Target, a thioesterase domain-containing protein: MIFPPDLSLDSLNQMGKNTMTDFLDIRFTQIGEDFLEATMPVTDKTKQPLGLLHGGANVVLAETLGSVAATLTVDTSRQHCVGLEINANHLKSVRDGLVRGVTKPIHLGKKTQVWEIKIYNGHDELTCISRITMAIIDKK

Starting binder, a nanobody: EVQLVESGGGVVQPGGSLRLSCVASRITVRLRVMAWYRQTPGNQRDWLATIFTDGVTQYADSVKGRFTVSRDNAKNTVYLQMNSLRPEDTALYYCRDYNTNYWGQGTLVTVSS

The two are predicted to dock like this:
Amino acid sequence: MIFPPDLSLDSLNQMGKNTMTDFLDIRFTQIGEDFLEATMPVTDKTKQPLGLLHGGANVVLAETLGSVAATLTVDTSRQHCVGLEINANHLKSVRDGLVRGVTKPIHLGKKTQVWEIKIYNGHDELTCISRITMAIIDKK
Amino acid sequence: EVQLVESGGGVVQPGGSLRLSCVASRITVRLRVMAWYRQTPGNQRDWLATIFTDGVTQYADSVKGRFTVSRDNAKNTVYLQMNSLRPEDTALYYCRDYNTNYWGQGTLVTVSS
Repeated sequence: MIFPPDLSLDSLNQMGKNTMTDFLDIRFTQIGEDFLEATMPVTDKTKQPLGLLHGGANVVLAETLGSVAATLTVDTSRQHCVGLEINANHLKSVRDGLVRGVTKPIHLGKKTQVWEIKIYNGHDELTCISRITMAIIDKK
Repeated sequence: EVQLVESGGGVVQPGGSLRLSCVASRITVRLRVMAWYRQTPGNQRDWLATIFTDGVTQYADSVKGRFTVSRDNAKNTVYLQMNSLRPEDTALYYCRDYNTNYWGQGTLVTVSS
């Protein structure tokens, strides 16, 4: 298990209070041995002008998943994680309901990490694939 | 190994109410993110409501204000209270445990006069 053993969903979701995560109603739904899962409802907050889920909202979900996952793998008394690069391919439009994102590690290096994020609609069809590169920075 | 059993479906007139139950075994519902979905013939499942471990709830726009998700931890049961039912609410209703992605077998709700 690459995450702290006493980690709770309540603590993860409390971290996002009064942030963009909370504003978009992104909430974590599962902590796995080597993955995190979260959902984001498709509402007026996350839609683009034609009434479809905004591609940028997918990227916010992906960034949130990858950044939180990376942070959970390091000793935060000694290090912190910052995003360097994120990419995304939007494969299928979503009009309503919710999306569910899952992040898994591709590379857990000492100075960099790469996380894959897959986002699914309510029918478990893949709608977005993303990768984020995280820099691991020592605290002074 | 996880089992979710939905019940409480039936035939009801438009404007009526039903309460669905989802009894869980081999998991503790208090420690899980649980959700309700529904499916009409020939269509995929639609998300309706989620209840998180801290008791926060979220609803799809189509049911907000009419449906309420809740749980009774002593009975290890999740509920969906459905009010002001409409013919378009006719569907097979499913309970879901996000932590294992397990689906129940469903309970049928028919709204017709």

The site lies mainly on the target's strands, at Arg27 to Gln30, Glu37, Thr39, Pro41, Leu98 and Arg100. Helical Leu9 and Asp10 and loop residues such as Asp25 and His123 border it. The nanobody meets it with its three binding loops (CDR1 to CDR3) and part of its framework. Residues are numbered sequentially along each chain, not by an antibody scheme. All structures here are computed, so every effect on binding is a prediction rather than a measurement.

## Variant 1

What does lysine in place of Asn99, in the binder's CDR3, do?

It is predicted to be helpful, and this variant becomes the running best. Both side chains rest against the target's Gln30, so the contacts do not explain the gain. Lysine's long stem and charged tip may suit a partly exposed spot.

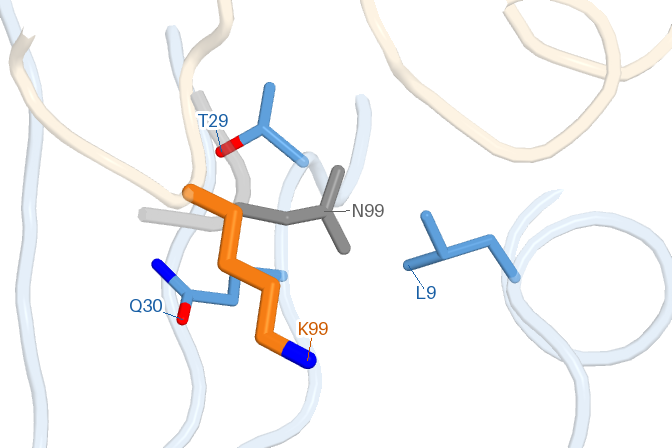
Lysine in place of Asn99 near the target's Leu9, Thr29 and Gln30, with the old side chain gray, the new one orange and target residues blue. In every panel, a dashed line is a polar contact in that particular model; a bond that most other predictions lack is treated as absent in the text.

## Variant 2

What about leucine in place of the new Lys99?

The prediction is that this is very harmful. Lysine lies against the target's Gln30, whereas the leucine variant has no reliable docked position. A branched, greasy side chain may be a poor partner for that polar amide.

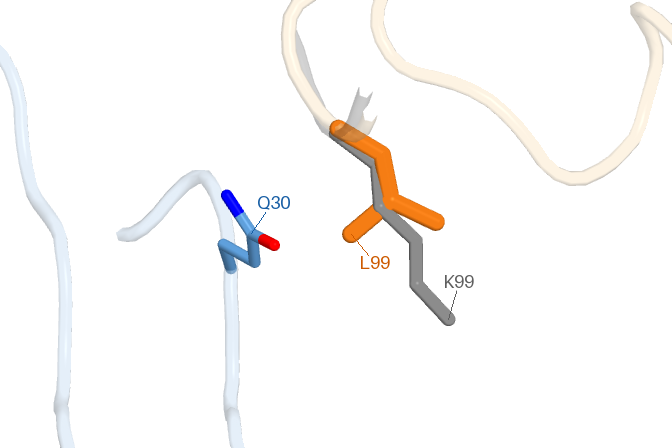
Leucine in place of Lys99, beside the target's Gln30.

## Variant 3

How does CDR3 fare with tryptophan in place of Tyr98 and arginine in place of Lys99?

The pair is predicted to be harmful. In the running best, tyrosine touches the target's Thr29. Tryptophan keeps that contact, reaches Thr39 and Arg100, and hydrogen-bonds to Thr29 and Glu37. Arginine, however, loses lysine's hold on Gln30. That loss might outweigh the gains, but neither mutation is tested alone.

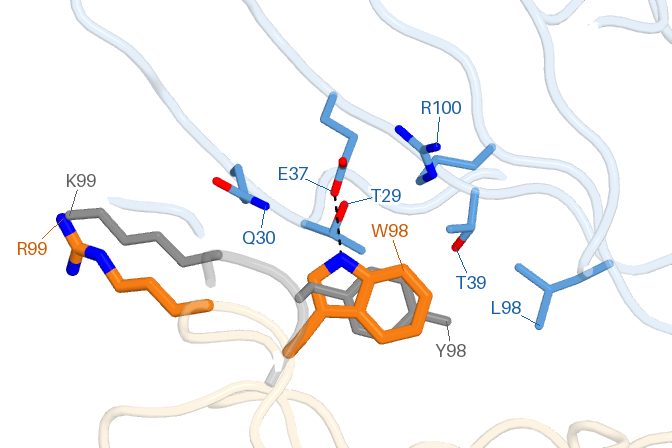
Tryptophan in place of Tyr98 and arginine in place of Lys99, with the target's Thr29, Gln30, Glu37, Thr39 and Arg100.

## Variant 4

What follows from histidine in place of Gln58, in CDR2?

This is expected to be very harmful. Both residues touch the target's Pro41, but only glutamine hydrogen-bonds to the backbone of Asp25, which the stiffer ring may be unable to reach. The binder's Asp54 also loses its backbone hydrogen bond to the target's Asp10. New framework bonds to the target's Gly122 and His123 evidently do not compensate.

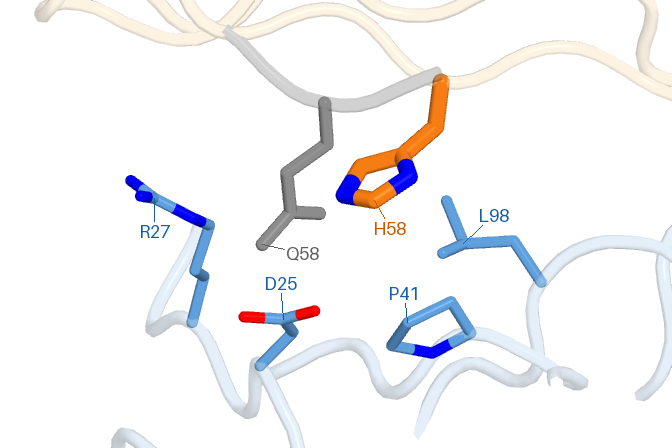
Histidine in place of Gln58, near the target's Asp25, Arg27 and Pro41.

## Variant 5

What happens with proline in place of Arg30, in CDR1, and isoleucine in place of Asp54, in CDR2?

Together they are predicted to be very harmful, leaving no dependable model of the complex. Arg30 only grazes the target's Asp10, while Asp54 bonds to Asp10 through a backbone hydrogen bond and forms a salt bridge with the target's Arg27. Isoleucine cannot make that bridge, and proline may distort CDR1. Either could be responsible.

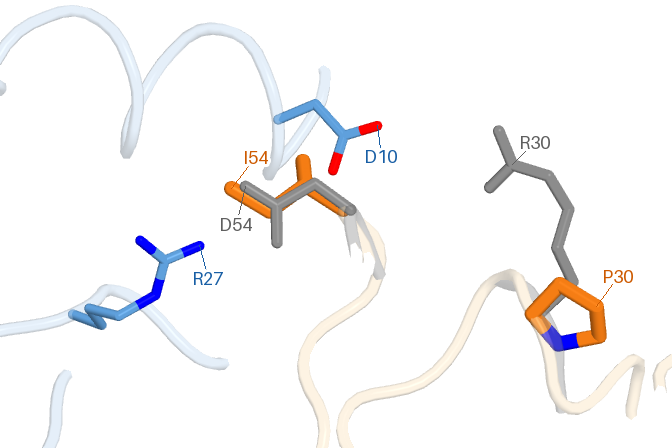
Proline in place of Arg30 and isoleucine in place of Asp54, overlaid on the earlier design's pose near the target's Asp10 and Arg27.

## Variant 6

What is the effect of leucine in place of Val33, in CDR1?

Small as it is, the mutation is predicted to be very harmful. Valine sits against the target's Thr29, and with leucine the docking becomes uncertain. The space may be too tight for a longer side chain.

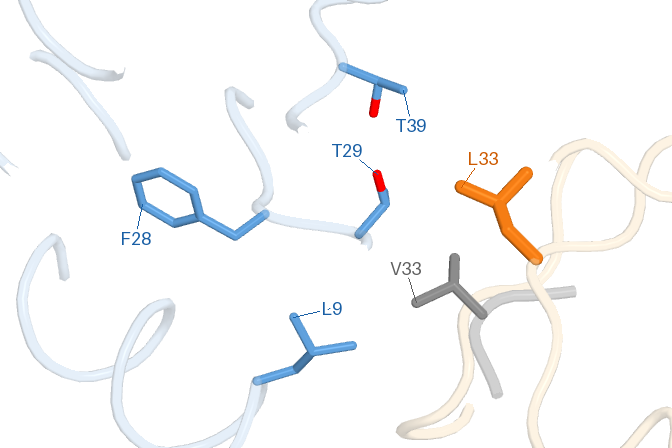
Leucine in place of Val33, near the target's Leu9, Phe28 and Thr29.

## Variant 7

What comes of serine in place of both Asp54 and Lys99?

The predicted effect is very harmful. Ser99 still touches the target's Gln30. Ser54 keeps the backbone hydrogen bond to the target's Asp10 and removes the like-charge clash with it, but gives up the salt bridge to Arg27. The binder's Val56 leaves Arg27 too. Losing that grip is a plausible cause, though the change at 99 may share the blame.

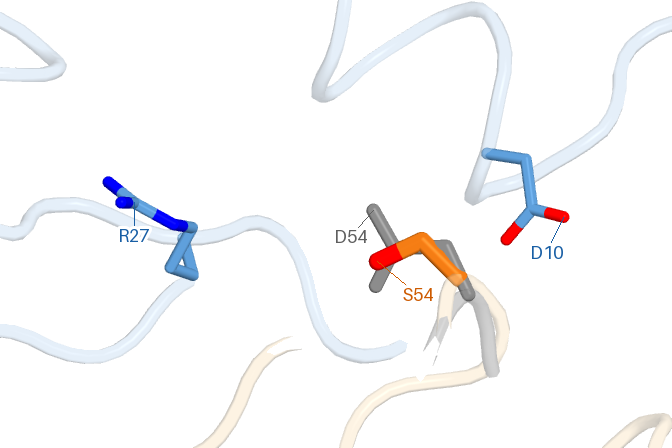
Serine in place of Asp54, with the target's Asp10 and Arg27.

## Variant 8

How does tyrosine in place of Thr53, in CDR2, compare with the running best?

It comes out as harmful in the prediction. Threonine hydrogen-bonds to the target's Asp10. Tyrosine lies against Leu9 and Asp10 and bonds to their backbone and to Asn13, while the framework gains bonds to the target's His123 and Glu125. Yet the binder's Asp54 loses its backbone bond to Asp10, suggesting that the bulky ring displaces the loop.

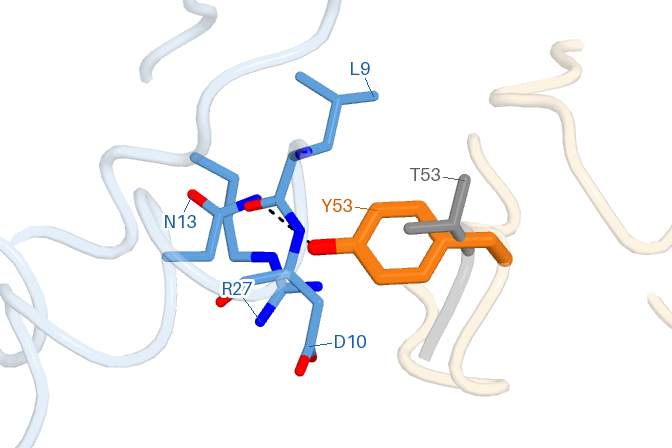
Tyrosine in place of Thr53, near the target's Leu9, Asp10 and Asn13.

## Variant 9

What do tryptophan in place of Phe52 and proline in place of Val56 do to CDR2?

This combination is predicted to be very harmful. Both original residues press against the target's Arg27, whereas the variant finds no convincing placement. The larger ring could crowd the interface, or proline could bend the loop, and the two effects cannot be separated.

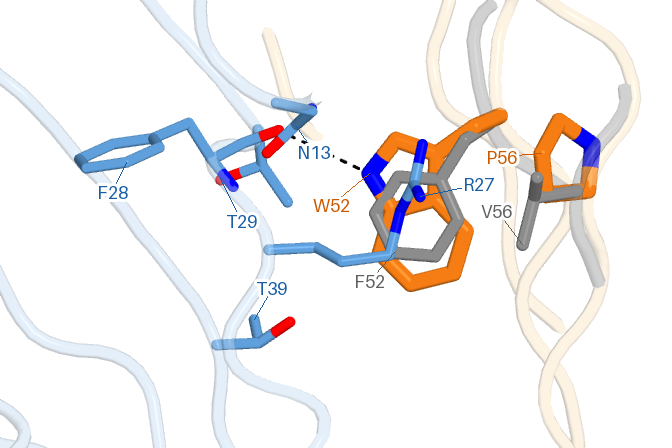
Tryptophan in place of Phe52 and proline in place of Val56, near the target's Arg27, Phe28 and Thr29.

## Variant 10

What is the result of isoleucine in place of Tyr98?

A very harmful effect is predicted. Tyrosine rests on the target's Thr29, but with isoleucine the complex cannot be modeled with confidence. A flat ring probably covers this strand surface better than a short, branched side chain.

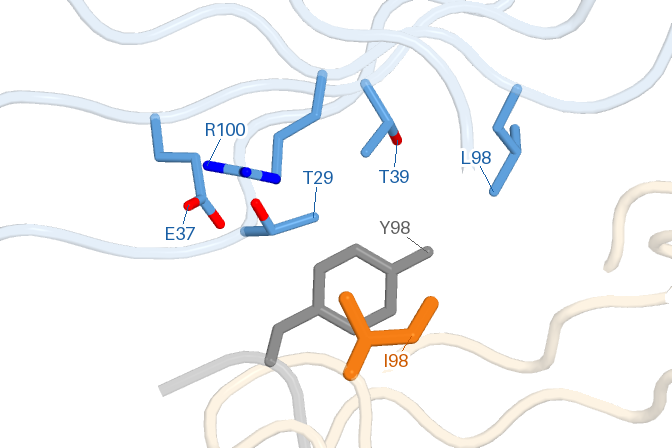
Isoleucine in place of Tyr98, with the target's Thr29, Thr39 and Arg100.

## Variant 11

What if the binder has isoleucine in place of Val33 and valine in place of Phe52?

The two together are expected to be very harmful. Val33 touches the target's Thr29 and Phe52 its Arg27, while the variant has no trustworthy pose. Hydrophobic character alone seems insufficient, although added bulk at 33 and the missing ring at 52 could each account for the result.

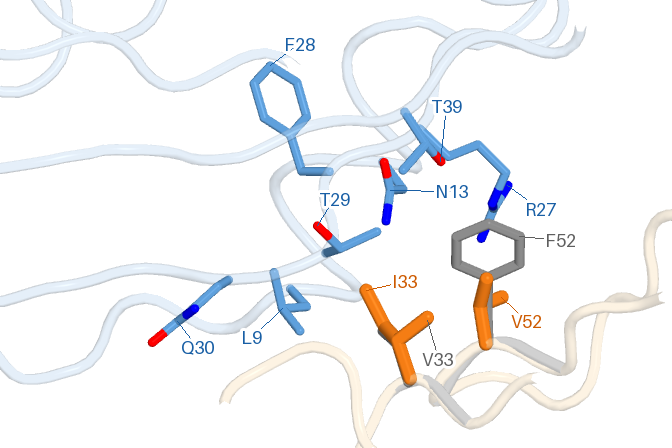
Isoleucine in place of Val33 and valine in place of Phe52, overlaid on the earlier design's pose near the target's Arg27, Phe28 and Thr29.

## Variant 12

How does arginine in place of Val56 turn out?

It is predicted to be very harmful. Like valine, arginine lies against the target's Arg27, and it adds a salt bridge to the target's Asp22. It also brings a positive charge next to Arg27, and that repulsion probably costs more than the bridge returns.

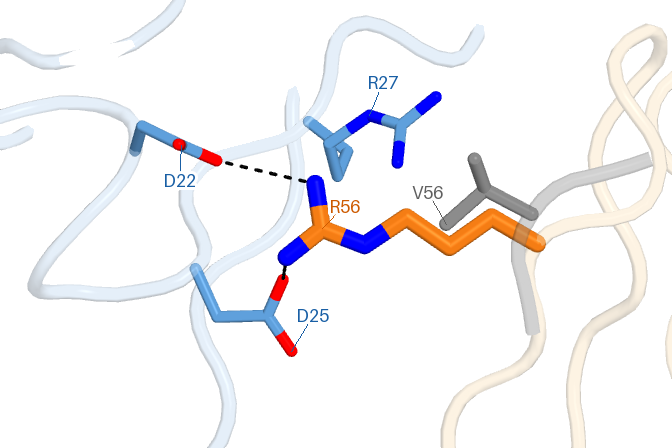
Arginine in place of Val56, with the target's Asp22, Asp25 and Arg27.

## Variant 13

What does tyrosine in place of Val33 bring?

The mutation is predicted to be harmful. Tyrosine gives up valine's contact with the target's Thr29, instead touching Leu9 and hydrogen-bonding to Asp10 and Asn13. The binder's Asp54 leaves Asp10 and Arg27 to pair with the target's Lys17, and its Asp61 pairs with the target's Lys47. The binder apparently shifts to accommodate the ring, again suggesting limited room at 33.

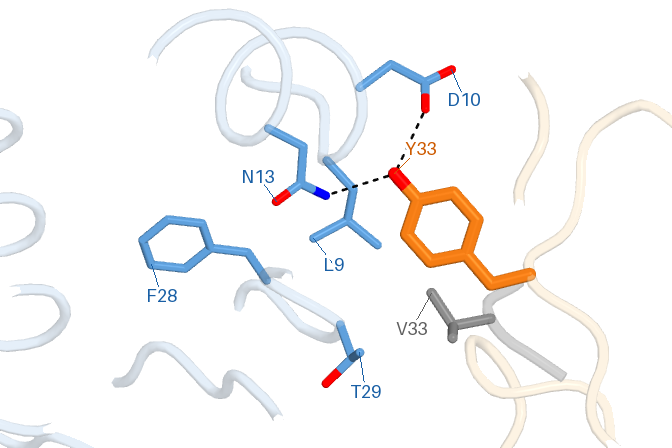
Tyrosine in place of Val33, near the target's Leu9, Asp10, Asn13 and Thr29.

## Variant 14

And leucine in place of Phe52?

Here the predicted outcome is very harmful. Leucine still touches the target's Arg27, but the binder's Asp54 and Val56 both let go of it, and salt bridges form elsewhere, to the target's Lys47 and Asp124. An aromatic ring can stack against arginine, so phenylalanine may hold Arg27 where those neighbors can reach it.

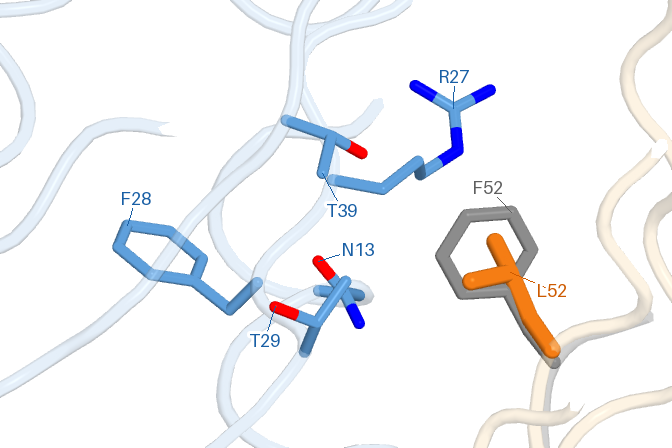
Leucine in place of Phe52, with the target's Arg27, Phe28 and Thr29.

## Variant 15

What happens with isoleucine in place of Met34, in CDR1, and phenylalanine in place of Tyr98?

The pair is predicted to be helpful, and both mutations enter the running best. Neither residue at 34 makes lasting contact with the target. Phenylalanine keeps tyrosine's contact with the target's Thr29 and adds Thr39 and Arg100. Dropping the hydroxyl may let the ring settle closer, but Ile34 could contribute from within the fold, so neither earns sole credit.

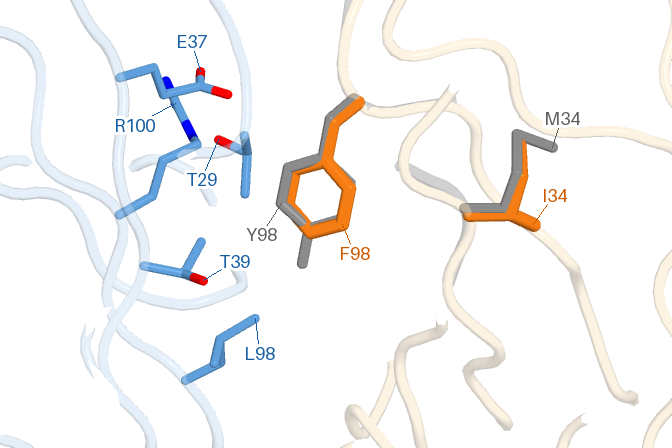
Isoleucine in place of Met34 and phenylalanine in place of Tyr98, with the target's Thr29, Thr39 and Arg100.

## Variant 16

What does valine in place of Thr53 change?

This swap is predicted to be harmful. Valine has nearly threonine's shape and still touches the target's Asp10, but it lacks the hydroxyl for a hydrogen bond. The binder's Arg30, which in the running best now forms a salt bridge with Asp10, loses that bridge as well. The hydroxyl likely helps organize this polar cluster.

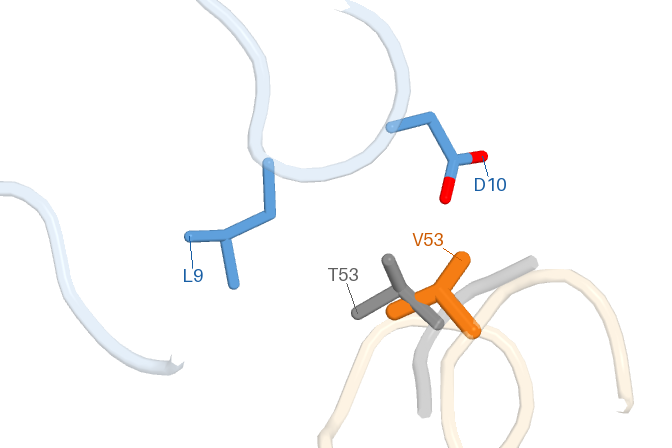
Valine in place of Thr53, beside the target's Leu9 and Asp10.

## Variant 17

How does the binder fare with lysine in place of Asp54?

Reversing the charge is expected to be very harmful. Lysine removes the repulsion with the target's Asp10 but merely touches it, losing both the backbone hydrogen bond and the salt bridge to Arg27. The binder's Arg30 and Thr53 also lose their bonds to Asp10, and Val56 leaves Arg27. Pairing with Arg27 seems to matter more than avoiding Asp10's charge.

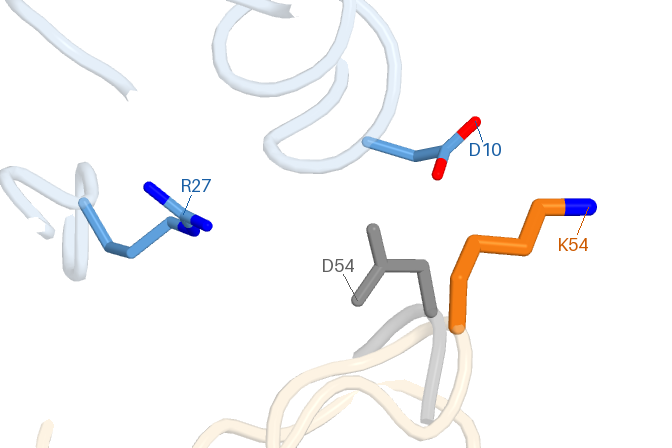
Lysine in place of Asp54, with the target's Asp10 and Arg27.

## Variant 18

What comes of methionine in place of Lys99?

The prediction marks it as very harmful. Lysine rests against the target's Gln30, which methionine only brushes. Both are long and unbranched, so the difference may lie in lysine's charged tip, although no salt bridge is seen to support this.

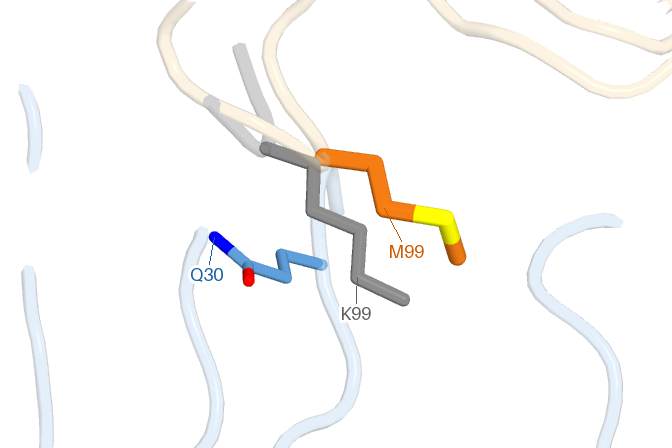
Methionine in place of Lys99, beside the target's Gln30.

## The overall best design

Variant 15 is the overall best, with isoleucine in place of Met34, phenylalanine in place of Tyr98 and lysine in place of Asn99. It is predicted to bind far better than the starting design, and its interface is modeled with confidence.

Final binder: EVQLVESGGGVVQPGGSLRLSCVASRITVRLRVIAWYRQTPGNQRDWLATIFTDGVTQYADSVKGRFTVSRDNAKNTVYLQMNSLRPEDTALYYCRDFKTNYWGQGTLVTVSS

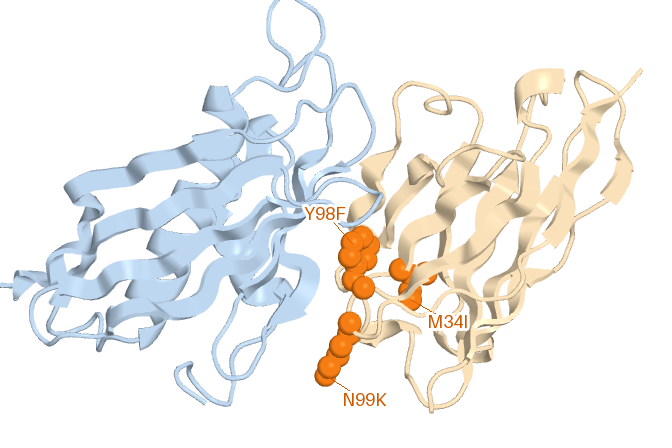
The whole final complex, with the target pale blue, the binder pale orange and the side chains that differ from the start as orange spheres.

## What this target wants

Around the target's Arg27, the predictions favor a phenylalanine ring at binder position 52, an acidic residue at 54 and a small, uncharged valine at 56. The target's Asp10 is best met by the hydroxyl of Thr53, the backbone bond from Asp54 and the charge of Arg30, while Gln58 bonds to the backbone of the target's Asp25.

Over the target's Thr29, they favor a compact valine at 33 and an aromatic ring at 98, with phenylalanine, tested alongside Ile34, also reaching Thr39 and Arg100. Lysine is the preferred partner at 99 for the target's Gln30. Framework Trp47, never varied, covers the target's Pro41, Gly97 and Leu98.

The predictions argue against extra bulk at 33 or 53, losing the ring at 52 or 98, positive charge at 54 or 56, histidine at 58 and greasy side chains at 99. New contacts are not expected to pay when they cost the existing hold on the target's Asp10 or Arg27.